# Substitutions in a minibinder designed against a phage tail assembly protein

Target, a phage tail assembly protein from Hyphomicrobiales (possibly a single domain): MTAITLKRPVEFEGRTYSTLDIEEPTVGGIEAYEKAQASGATETAALVAMLVVETGWPEGALRKVRSSDFKVIAGALFPLAEPAGDTGA

Starting binder, 90 residues: NKLVKELEEQLEIYFEEAKKKTDNAEEVADLVFSKFEEMLKDEKKFSKLAKRYKKTAKKILKKSDDDYDMKLRYLKFMLRNFIFQVSLAQ

The predicted pose of the binder on its target:
């Protein structure tokens, strides 16, 4: 499980979304990802569909996440033994 | 970026080729990520990332109790996750 605090919290429908937990993907999350891809969705849209399942966040909130924060979230879906891409930039 | 488009285009080709050589998901992961490593040999940070993805993917697939088809679906997700990270680092 990877706890992520957004550098830029998201406001969506009167709520603030700032912290989420990312765990090993479930079958349901993988299925949501695959269905989106089969429908011609972009990679970002497919990952958003998966993240709705994996985190319970509304799609609209996930779509407001800044790209630098989204990169961290997406990376956590595949938990490397040590995060080589995270240099603390 | 044309590197990312090339990786995306080659994913399906390498994946299908690897499936013909072995019926072991760990070996499919090894074969496909190794091809990505070679494609990225002049991009040292991405080649190193591919190696880390390969090691982690093989570990996950080795200890997984899922059947072969589910392991391959997860592997394809891992491959696409790698390409997505490359695209965001551009």
């Amino acid at each position: 499980m990877t706890a992520i605090t957004l550098k830029r919290p998201v406001e969506f429908e009167g709520r603030t979304y700032s912290t989420l937990d990312i765990e090993e993907p479930t079958v349901g999350g993988i299925e949501a990802y695959e269905k989106a891809q089969a429908s011609g969705a972009t990679e970002t849209a497919a990952l958003v569909a998966m993240l709705v399942v994996e985190t319970g966040w509304p799609e609209g909130a996930l779509r407001k996440v800044r790209s630098s924060d989204f990169k961290v979230i997406a990376g956590a879906l595949f938990p490397l033994a040590e995060p080589a891409g995270d240099t603390g930039a | 970026n044309k590197l990312v488009k090339e990786l995306e285009e080659q994913l399906e080709i390498y994946f299908e080729e690897a499936k013909k050589k072995t019926d072991n998901a760990e070996e499919v992961a090894d074969l496909v990520f190794s091809k990505f490593e070679e494609m990225l040999k002049d991009e040292k940070k991405f080649s190193k990332l591919a190696k880390r993805y390969k090691k982690t993917a093989k570990k996950i697939l080795k200890k997984s109790d899922d059947d072969y088809d589910m392991k391959l679906r997860y592997l394809k997700f891992m491959l696409r996750n790698f390409i997505f990270q490359v695209s965001l680092a551009q």

The target site combined hydrophobic helical residues, including Ile30, Tyr33, Leu47, Met50 and Leu77, with loop residues such as Pro25, Phe78 and Leu80. Charged side chains included Glu24, Glu34, Glu43 and Lys71. The starting binder laid helix 4 along this surface, while helix 3 met the target's Phe78–Leu80 loop.

All structures and changes in binding were computational predictions, not laboratory measurements. Every substitution was in the binder, and each mutant was made from and compared with the reference, the best design up to that point.

## p.Ala57Val/p.Arg73Ile/p.Asn81Glu

Binder Ala57 grazed target Phe78, Arg73 formed a salt bridge with target Glu34, and Asn81 hydrogen-bonded to the backbone of target Ala74. The mutant was predicted to be strongly deleterious, and no reliable binding arrangement emerged. Isoleucine cannot form a salt bridge, and glutamate cannot normally donate a hydrogen bond, so either loss may have contributed.

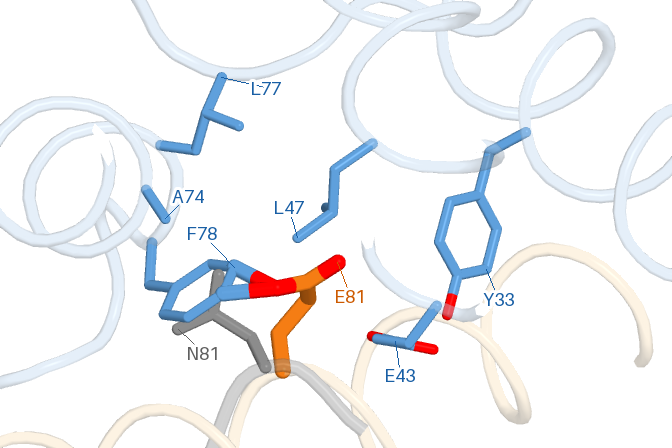
Close-up of p.Asn81Glu with target Tyr33, Glu43, Leu47, Ala74, Leu77 and Phe78 (old side chain gray, new orange, target residues blue). These views use one predicted model apiece and draw its polar contacts as dashes; only those that persist from model to model count as bonds in the text.

## p.Tyr53Phe/p.Arg73Gln/p.Gln85Asp

Binder Tyr53 rested against target Phe78 and Leu80, Arg73 paired with target Glu34, and Gln85 hydrogen-bonded to the backbone of target Lys71. A strongly deleterious effect was predicted, again without a dependable model of the complex. The loss of charge at position 73 was a plausible cause, although the shorter, acidic Asp85 could also have mattered.

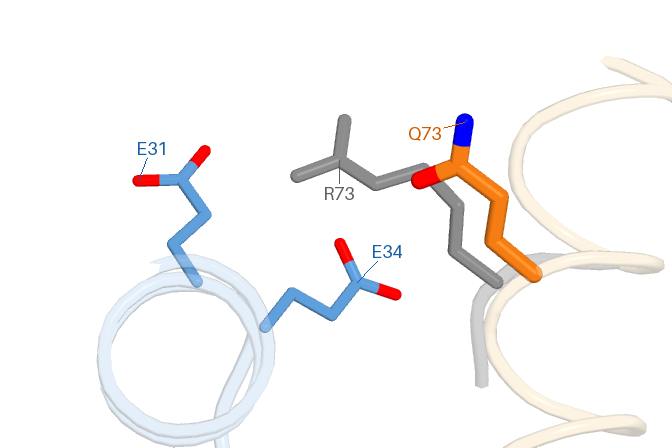
Close-up of p.Arg73Gln with target Glu31 and Glu34.

## p.Lys51Arg/p.Arg80Asn

Binder Lys51 had no consistent target contact, whereas Arg80 lay against target Tyr33 and Gln37. The pair was predicted to be beneficial and became the reference. Arg51 also stayed clear of the target, Asn80 only brushed target Tyr33, Gln37 and Glu43, and binder Tyr74 lost its contact with target Ile30. These sparser contacts did not explain the gain.

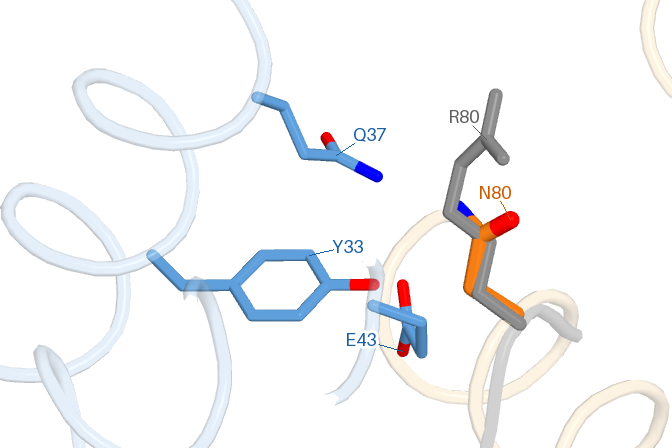
Close-up of p.Arg80Asn with target Tyr33, Gln37 and Glu43.

## p.Met39Leu/p.Phe77Trp

Binder Met39, in helix 2, lay outside the interface, while Phe77 sat among target Ile30, Tyr33, Leu47, Met50 and Leu77. This combination was predicted to be deleterious. Trp77 gave up target Leu47 but reached Pro25 and Phe78, and binder Tyr74 regained target Ile30. The contacts offered no clear explanation, and an indirect effect of Leu39, which remained away from the target, could not be excluded.

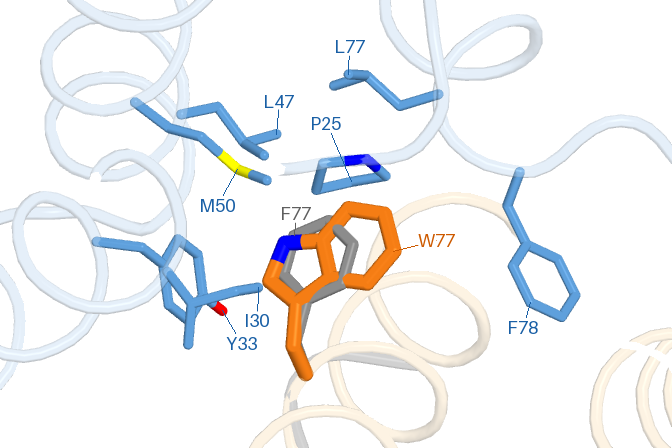
Close-up of p.Phe77Trp with target Pro25, Ile30, Tyr33, Leu47, Met50, Leu77 and Phe78.

## p.Thr56Ser

Binder Thr56, in helix 3, touched target Phe78 and Leu80. Removing its methyl group was predicted to be neutral, so the reference stood. Ser56 kept both contacts and added a hydrogen bond to the backbone of target Ala81, while binder Tyr74 again reached target Ile30. A hydrogen bond at the edge of a site competes with water, which may explain why it brought no advantage.

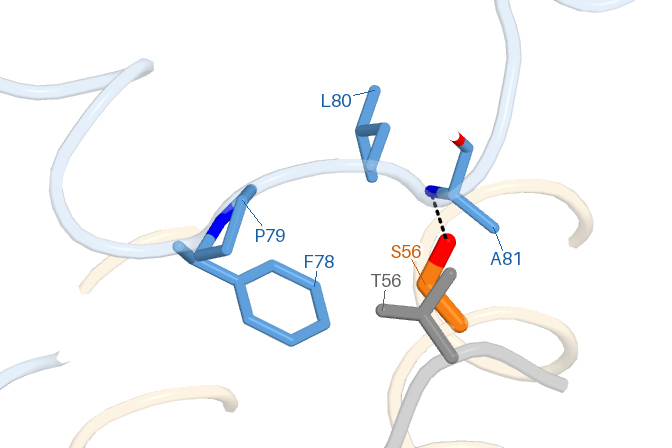
Close-up of p.Thr56Ser with target Phe78, Pro79, Leu80 and Ala81.

## p.Thr56Ser/p.Tyr74Leu/p.Phe77Trp

Binder Thr56 met the target loop, Tyr74 rested on target Pro25, and Phe77 occupied the hydrophobic hollow around target Met50. Together, the substitutions were predicted to be strongly deleterious. Ser56 and Trp77 made the same contacts as in the earlier mutants, and Leu74 exchanged target Pro25 for Ile30. Since serine alone had been neutral, the cost probably arose in helix 4, perhaps from losing the tyrosine ring.

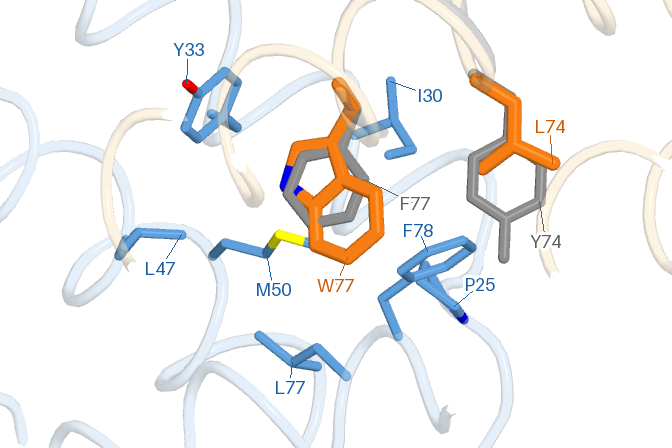
Close-up of p.Phe77Trp and p.Tyr74Leu with target Pro25, Ile30, Tyr33, Leu47, Met50, Leu77 and Phe78.

## p.Tyr53Ile/p.Tyr74Lys/p.Phe77Tyr

Three binder aromatics were replaced: Tyr53 on target Phe78 and Leu80, Tyr74 on target Pro25, and Phe77 in the hollow. The predicted effect was strongly deleterious. Lys74 formed a salt bridge with target Glu24 and touched Ile30 and Phe78, and Tyr77 added target Phe78. However, Ile53 retained only target Leu80, and binder Arg52, Thr56 and Met70 each lost a contact. Looser packing may have outweighed the new charge pair.

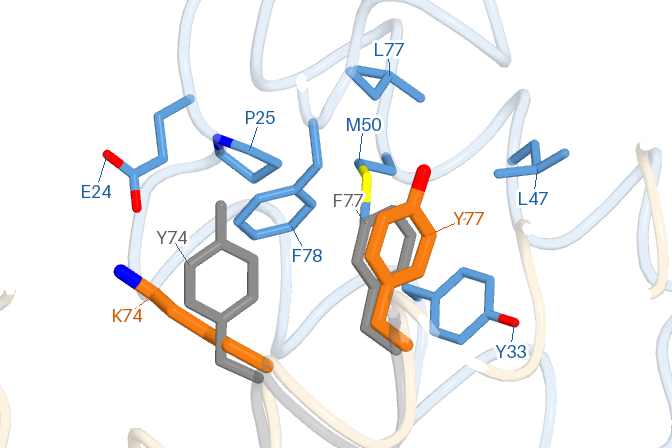
Close-up of p.Phe77Tyr and p.Tyr74Lys with target Glu24, Pro25, Tyr33, Leu47, Met50, Leu77 and Phe78.

## p.Leu49Phe/p.Tyr74Phe/p.Phe84Ile

Binder Leu49 skimmed target Leu80, Tyr74 contacted target Pro25, and Phe84 covered target Glu43, Leu47, Phe70 and Ala74. This mutant was predicted to be highly deleterious. Phe49 remained peripheral, Phe74 touched target Pro25 and Ile30, and Ile84 kept only target Glu43 and Leu47. Binder Asn80 and Gln85 gained packing, but binder Glu8 approached the like-charged target Glu43. Repulsion or the loss of the ring at position 84 may have contributed.

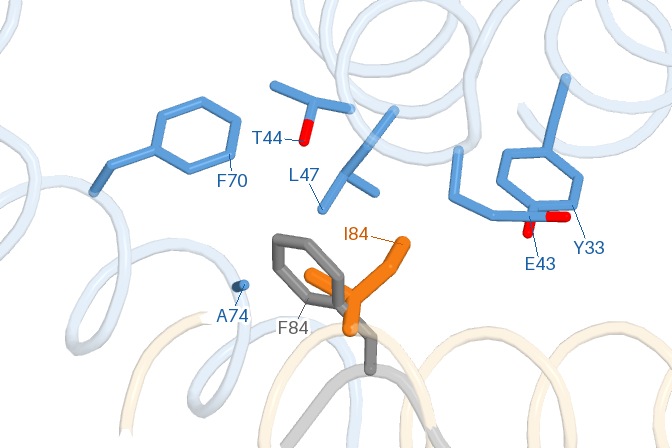
Close-up of p.Phe84Ile with target Tyr33, Glu43, Thr44, Leu47, Phe70 and Ala74.

## p.Ala57Gly/p.Phe77Lys

Binder Ala57 lay against target Phe78, and Phe77 filled the hollow lined by target Ile30, Leu47 and Met50. The substitutions were predicted to be strongly deleterious, leaving the binder without a credible placement. Burying a lysine charge among nonpolar side chains is costly and was the likelier cause, although glycine can also destabilize a helix.

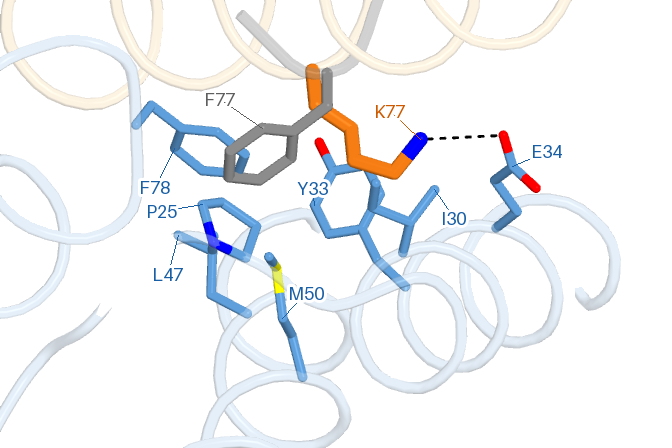
Close-up of p.Phe77Lys with target Pro25, Ile30, Tyr33, Glu34, Leu47, Met50 and Phe78.

## p.Lys48Asp/p.Met70Phe/p.Asn81His

Binder Lys48 made no lasting target contact, Met70 touched target Val27 and Ile30, and Asn81 bonded to the backbone of target Ala74. Predicted to be beneficial, this mutant became the reference.

Asp48 stayed off the interface, Phe70 kept both of methionine's partners, and His81 preserved the hydrogen bond while adding contact with target Phe78. Binder Tyr74 regained target Ile30, whereas binder Phe77 lost target Leu47 and binder Phe84 lost target Phe70 and Ala74. The two new rings may have suited their nonpolar neighbors, but no substitution could be credited individually.

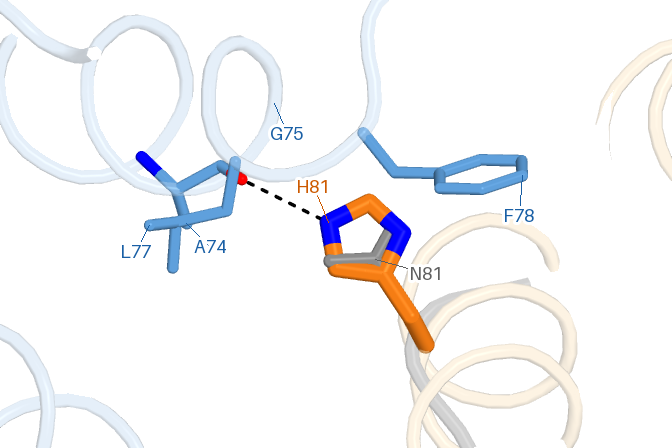
Close-up of p.Asn81His with target Ala74, Gly75, Leu77 and Phe78.

## p.Asp48Tyr/p.Phe70Tyr/p.Phe84Lys

Binder Asp48 lacked a target partner, Phe70 covered target Val27 and Ile30, and Phe84 rested on target Glu43 and Leu47. The prediction was strongly deleterious, and no trustworthy complex was obtained. Although lysine might have paired with target Glu43, it probably covered Leu47 poorly. The added hydroxyl at binder position 70 may also have been unsuited to its nonpolar surroundings.

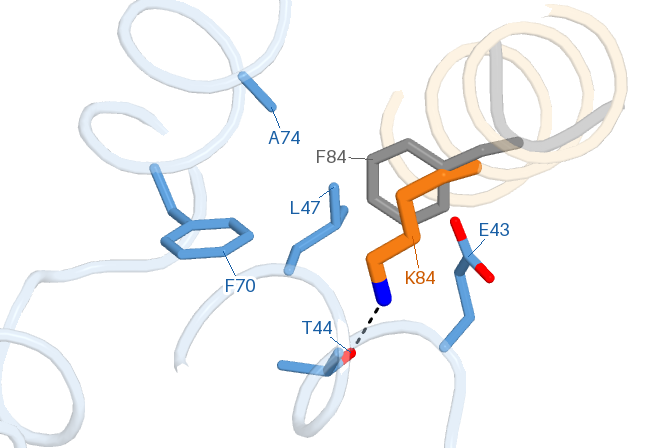
Close-up of p.Phe84Lys with target Glu43, Thr44, Leu47, Phe70 and Ala74.

## p.Asp48Ile/p.Arg73Phe/p.Leu88Phe

Binder Asp48 was free of target contacts, Arg73 held the salt bridge to target Glu34, and Leu88 leaned on target Lys71. These hydrophobic substitutions were predicted to be strongly deleterious, and the binder's position became uncertain. Phenylalanine could not balance the charge of target Glu34, a plausible cause consistent with the earlier mutants lacking Arg73.

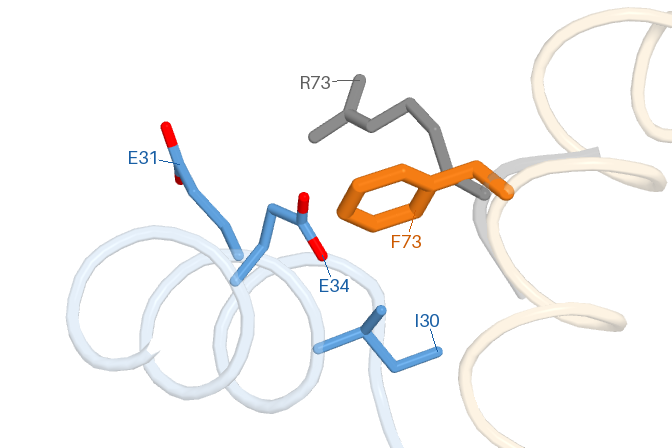
Close-up of p.Arg73Phe with target Ile30, Glu31 and Glu34.

## p.Phe77Trp

In the reference, binder Phe77 contacted target Ile30, Tyr33 and Met50. Tryptophan alone was predicted to be beneficial and was carried forward. It kept those partners and added target Pro25, Leu77 and Phe78. Binder Phe84 recovered target Phe70, while His81 lost target Phe78.

The larger indole probably filled the hollow more completely. The two earlier Trp77 mutants had carried other substitutions and preceded binder Asp48, Phe70 and His81, so either their accompanying changes or their background could have accounted for the different outcome.

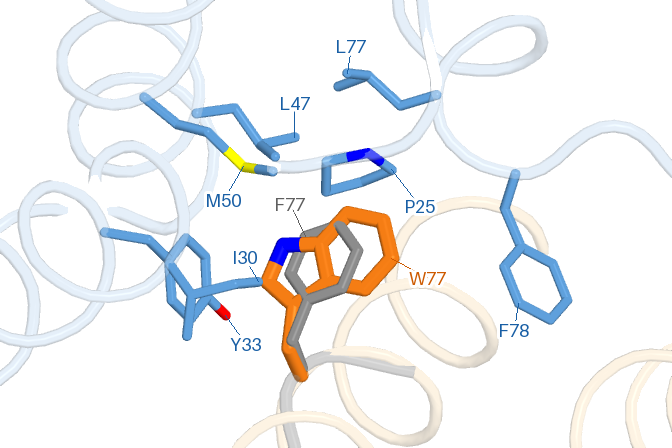
Close-up of p.Phe77Trp with target Pro25, Ile30, Tyr33, Leu47, Met50, Leu77 and Phe78.

## p.Arg52Val/p.Thr56Val/p.Trp77Ile

Binder Arg52 touched target Leu80, Thr56 touched target Phe78, and Trp77 spanned the hollow. Introducing three β-branched aliphatic residues was predicted to be severely deleterious and yielded no convincing binding mode. Isoleucine was probably too small to replace the indole, although the valines may also have disturbed helix 3.

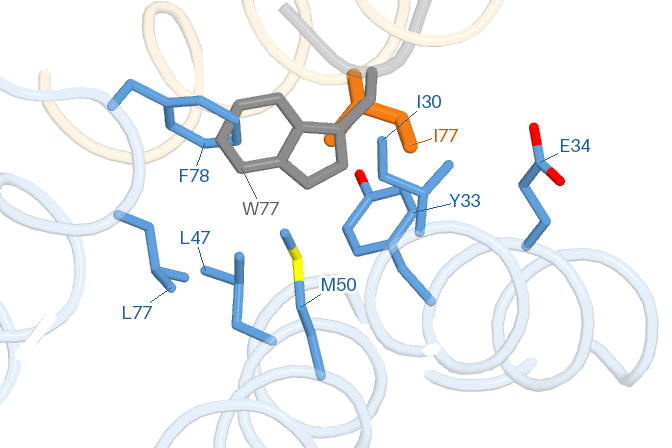
Close-up of p.Trp77Ile with target Ile30, Tyr33, Glu34, Leu47, Met50, Leu77 and Phe78.

## p.Tyr53Arg/p.Arg73Tyr/p.Tyr74His

Binder Tyr53 lay on target Phe78 and Leu80, Arg73 paired with target Glu34, and Tyr74 covered target Pro25 and Ile30. The mutant was predicted to be strongly deleterious, and its contacts could not be assigned reliably. It removed the salt bridge and put more polar residues against two hydrophobic patches; any of these changes could have been responsible.

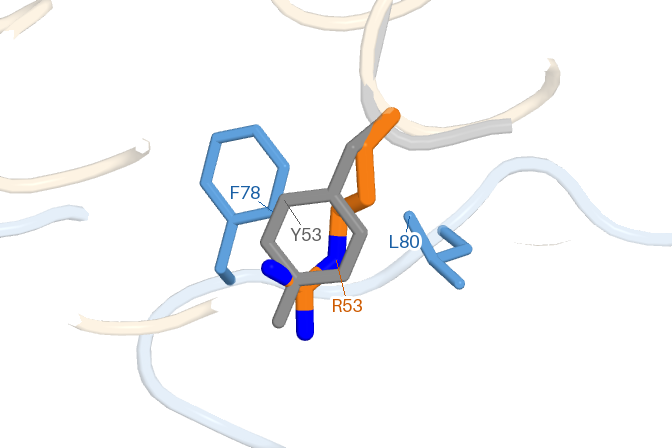
Close-up of p.Tyr53Arg with target Phe78 and Leu80, with the mutant laid onto the earlier design's pose.

## p.Thr56Ser/p.Gln85Met

Binder Thr56 contacted target Phe78, while Gln85 by now only grazed target Ala74 and Gly75. A neutral effect was predicted, and the reference was retained. Ser56 kept target Phe78 and again bonded to the backbone of Ala81, and Met85 settled against target Gly75. Both additions were presumably too peripheral to matter.

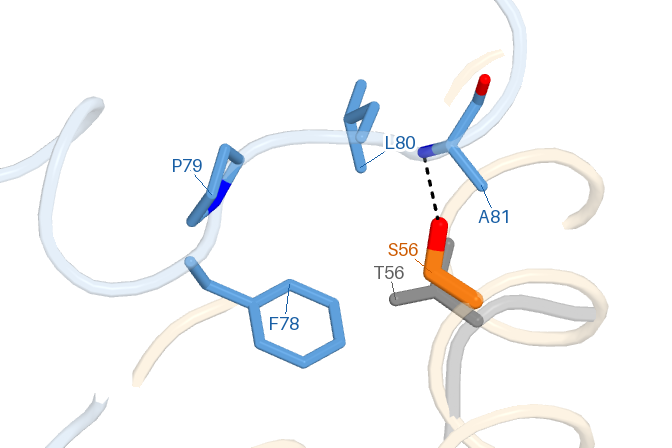
Close-up of p.Thr56Ser with target Phe78, Pro79, Leu80 and Ala81.

## p.Ala57Gly

Binder Ala57 made only marginal contact with target Phe78. Its replacement was predicted to be neutral and was not adopted. Gly57 was similarly marginal, suggesting that the methyl group contributed little. This pointed to Lys77 as the main liability in p.Ala57Gly/p.Phe77Lys, although the backgrounds differed.

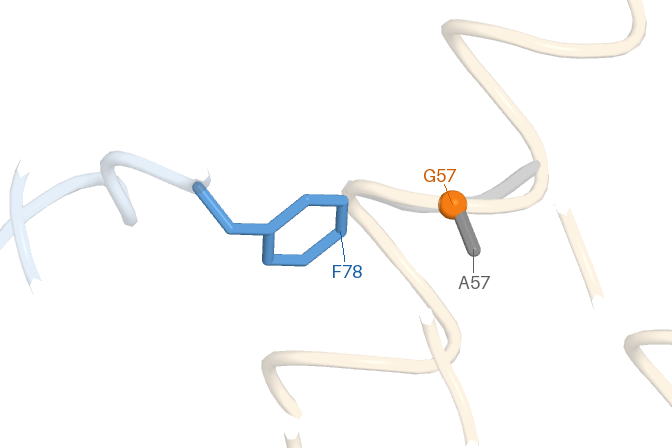
Close-up of p.Ala57Gly with target Phe78.

## p.Ile60Met/p.Tyr74Leu

Binder Ile60 rested on target Phe78, and Tyr74 on target Pro25 and Ile30. The pair was predicted to be deleterious and was not kept. Met60 retained its partner, and binder Thr56 regained target Leu80. Leu74, however, touched only target Ile30, and binder Arg73 lost its packing against target Glu34. As in the earlier Leu74 mutant, reduced coverage of target Pro25 may have contributed.

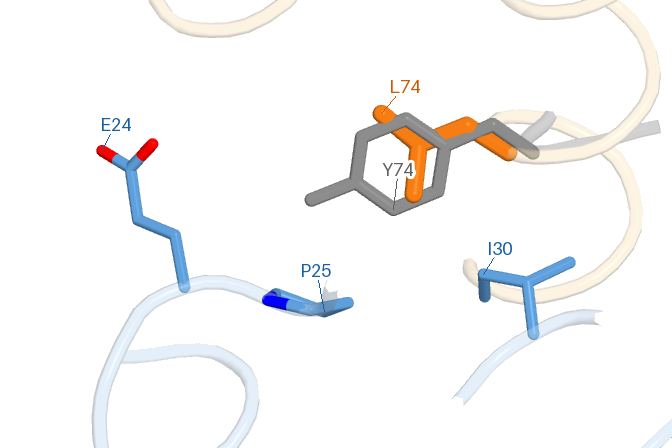
Close-up of p.Tyr74Leu with target Glu24, Pro25 and Ile30.

## The resulting design

The best design carried p.Lys48Asp/p.Lys51Arg/p.Met70Phe/p.Phe77Trp/p.Arg80Asn/p.Asn81His. It was predicted to bind far better than the starting binder, and its interface was modelled with confidence.

Final binder: NKLVKELEEQLEIYFEEAKKKTDNAEEVADLVFSKFEEMLKDEKKFSDLARRYKKTAKKILKKSDDDYDFKLRYLKWMLNHFIFQVSLAQ

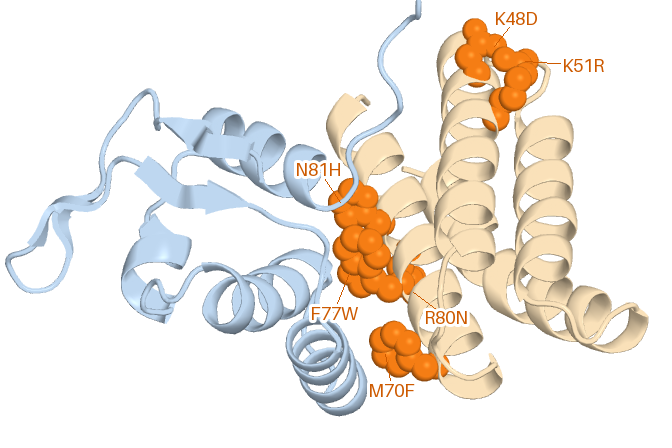
The whole final complex, with the target pale blue, the binder pale orange and side chains differing from the start as orange spheres.

## What the predictions favored at this site

The predictions favored a large aromatic residue at binder position 77, in the hollow formed by target Pro25, Ile30, Tyr33, Met50, Leu77 and Phe78. Tryptophan there was the only substitution predicted to be beneficial on its own. Around it, the preferred helix 4 placed binder Phe70 on target Val27 and Ile30, Tyr74 on target Pro25 and Ile30, and Phe84 on target Glu43, Leu47 and Phe70.

Two polar interactions accompanied this packing: arginine at binder position 73 paired with target Glu34, and a hydrogen-bond donor at position 81, histidine in the best design, met the backbone of target Ala74. Binder Tyr53, Ile60 and Met78 enclosed target Phe78, while Arg52 and Leu88 touched target Leu80 and Lys71, respectively. Binder positions 56, 57 and 85 tolerated serine, glycine and methionine, respectively, without predicted gain.

Every mutant that replaced binder Tyr53, Arg73, Tyr74 or Phe84 was predicted to be deleterious, although none of these residues was changed alone. The predictions thus argued against removing the Arg73 salt bridge, placing charged or smaller side chains at the aromatic positions, or giving up hydrophobic packing for a peripheral polar contact.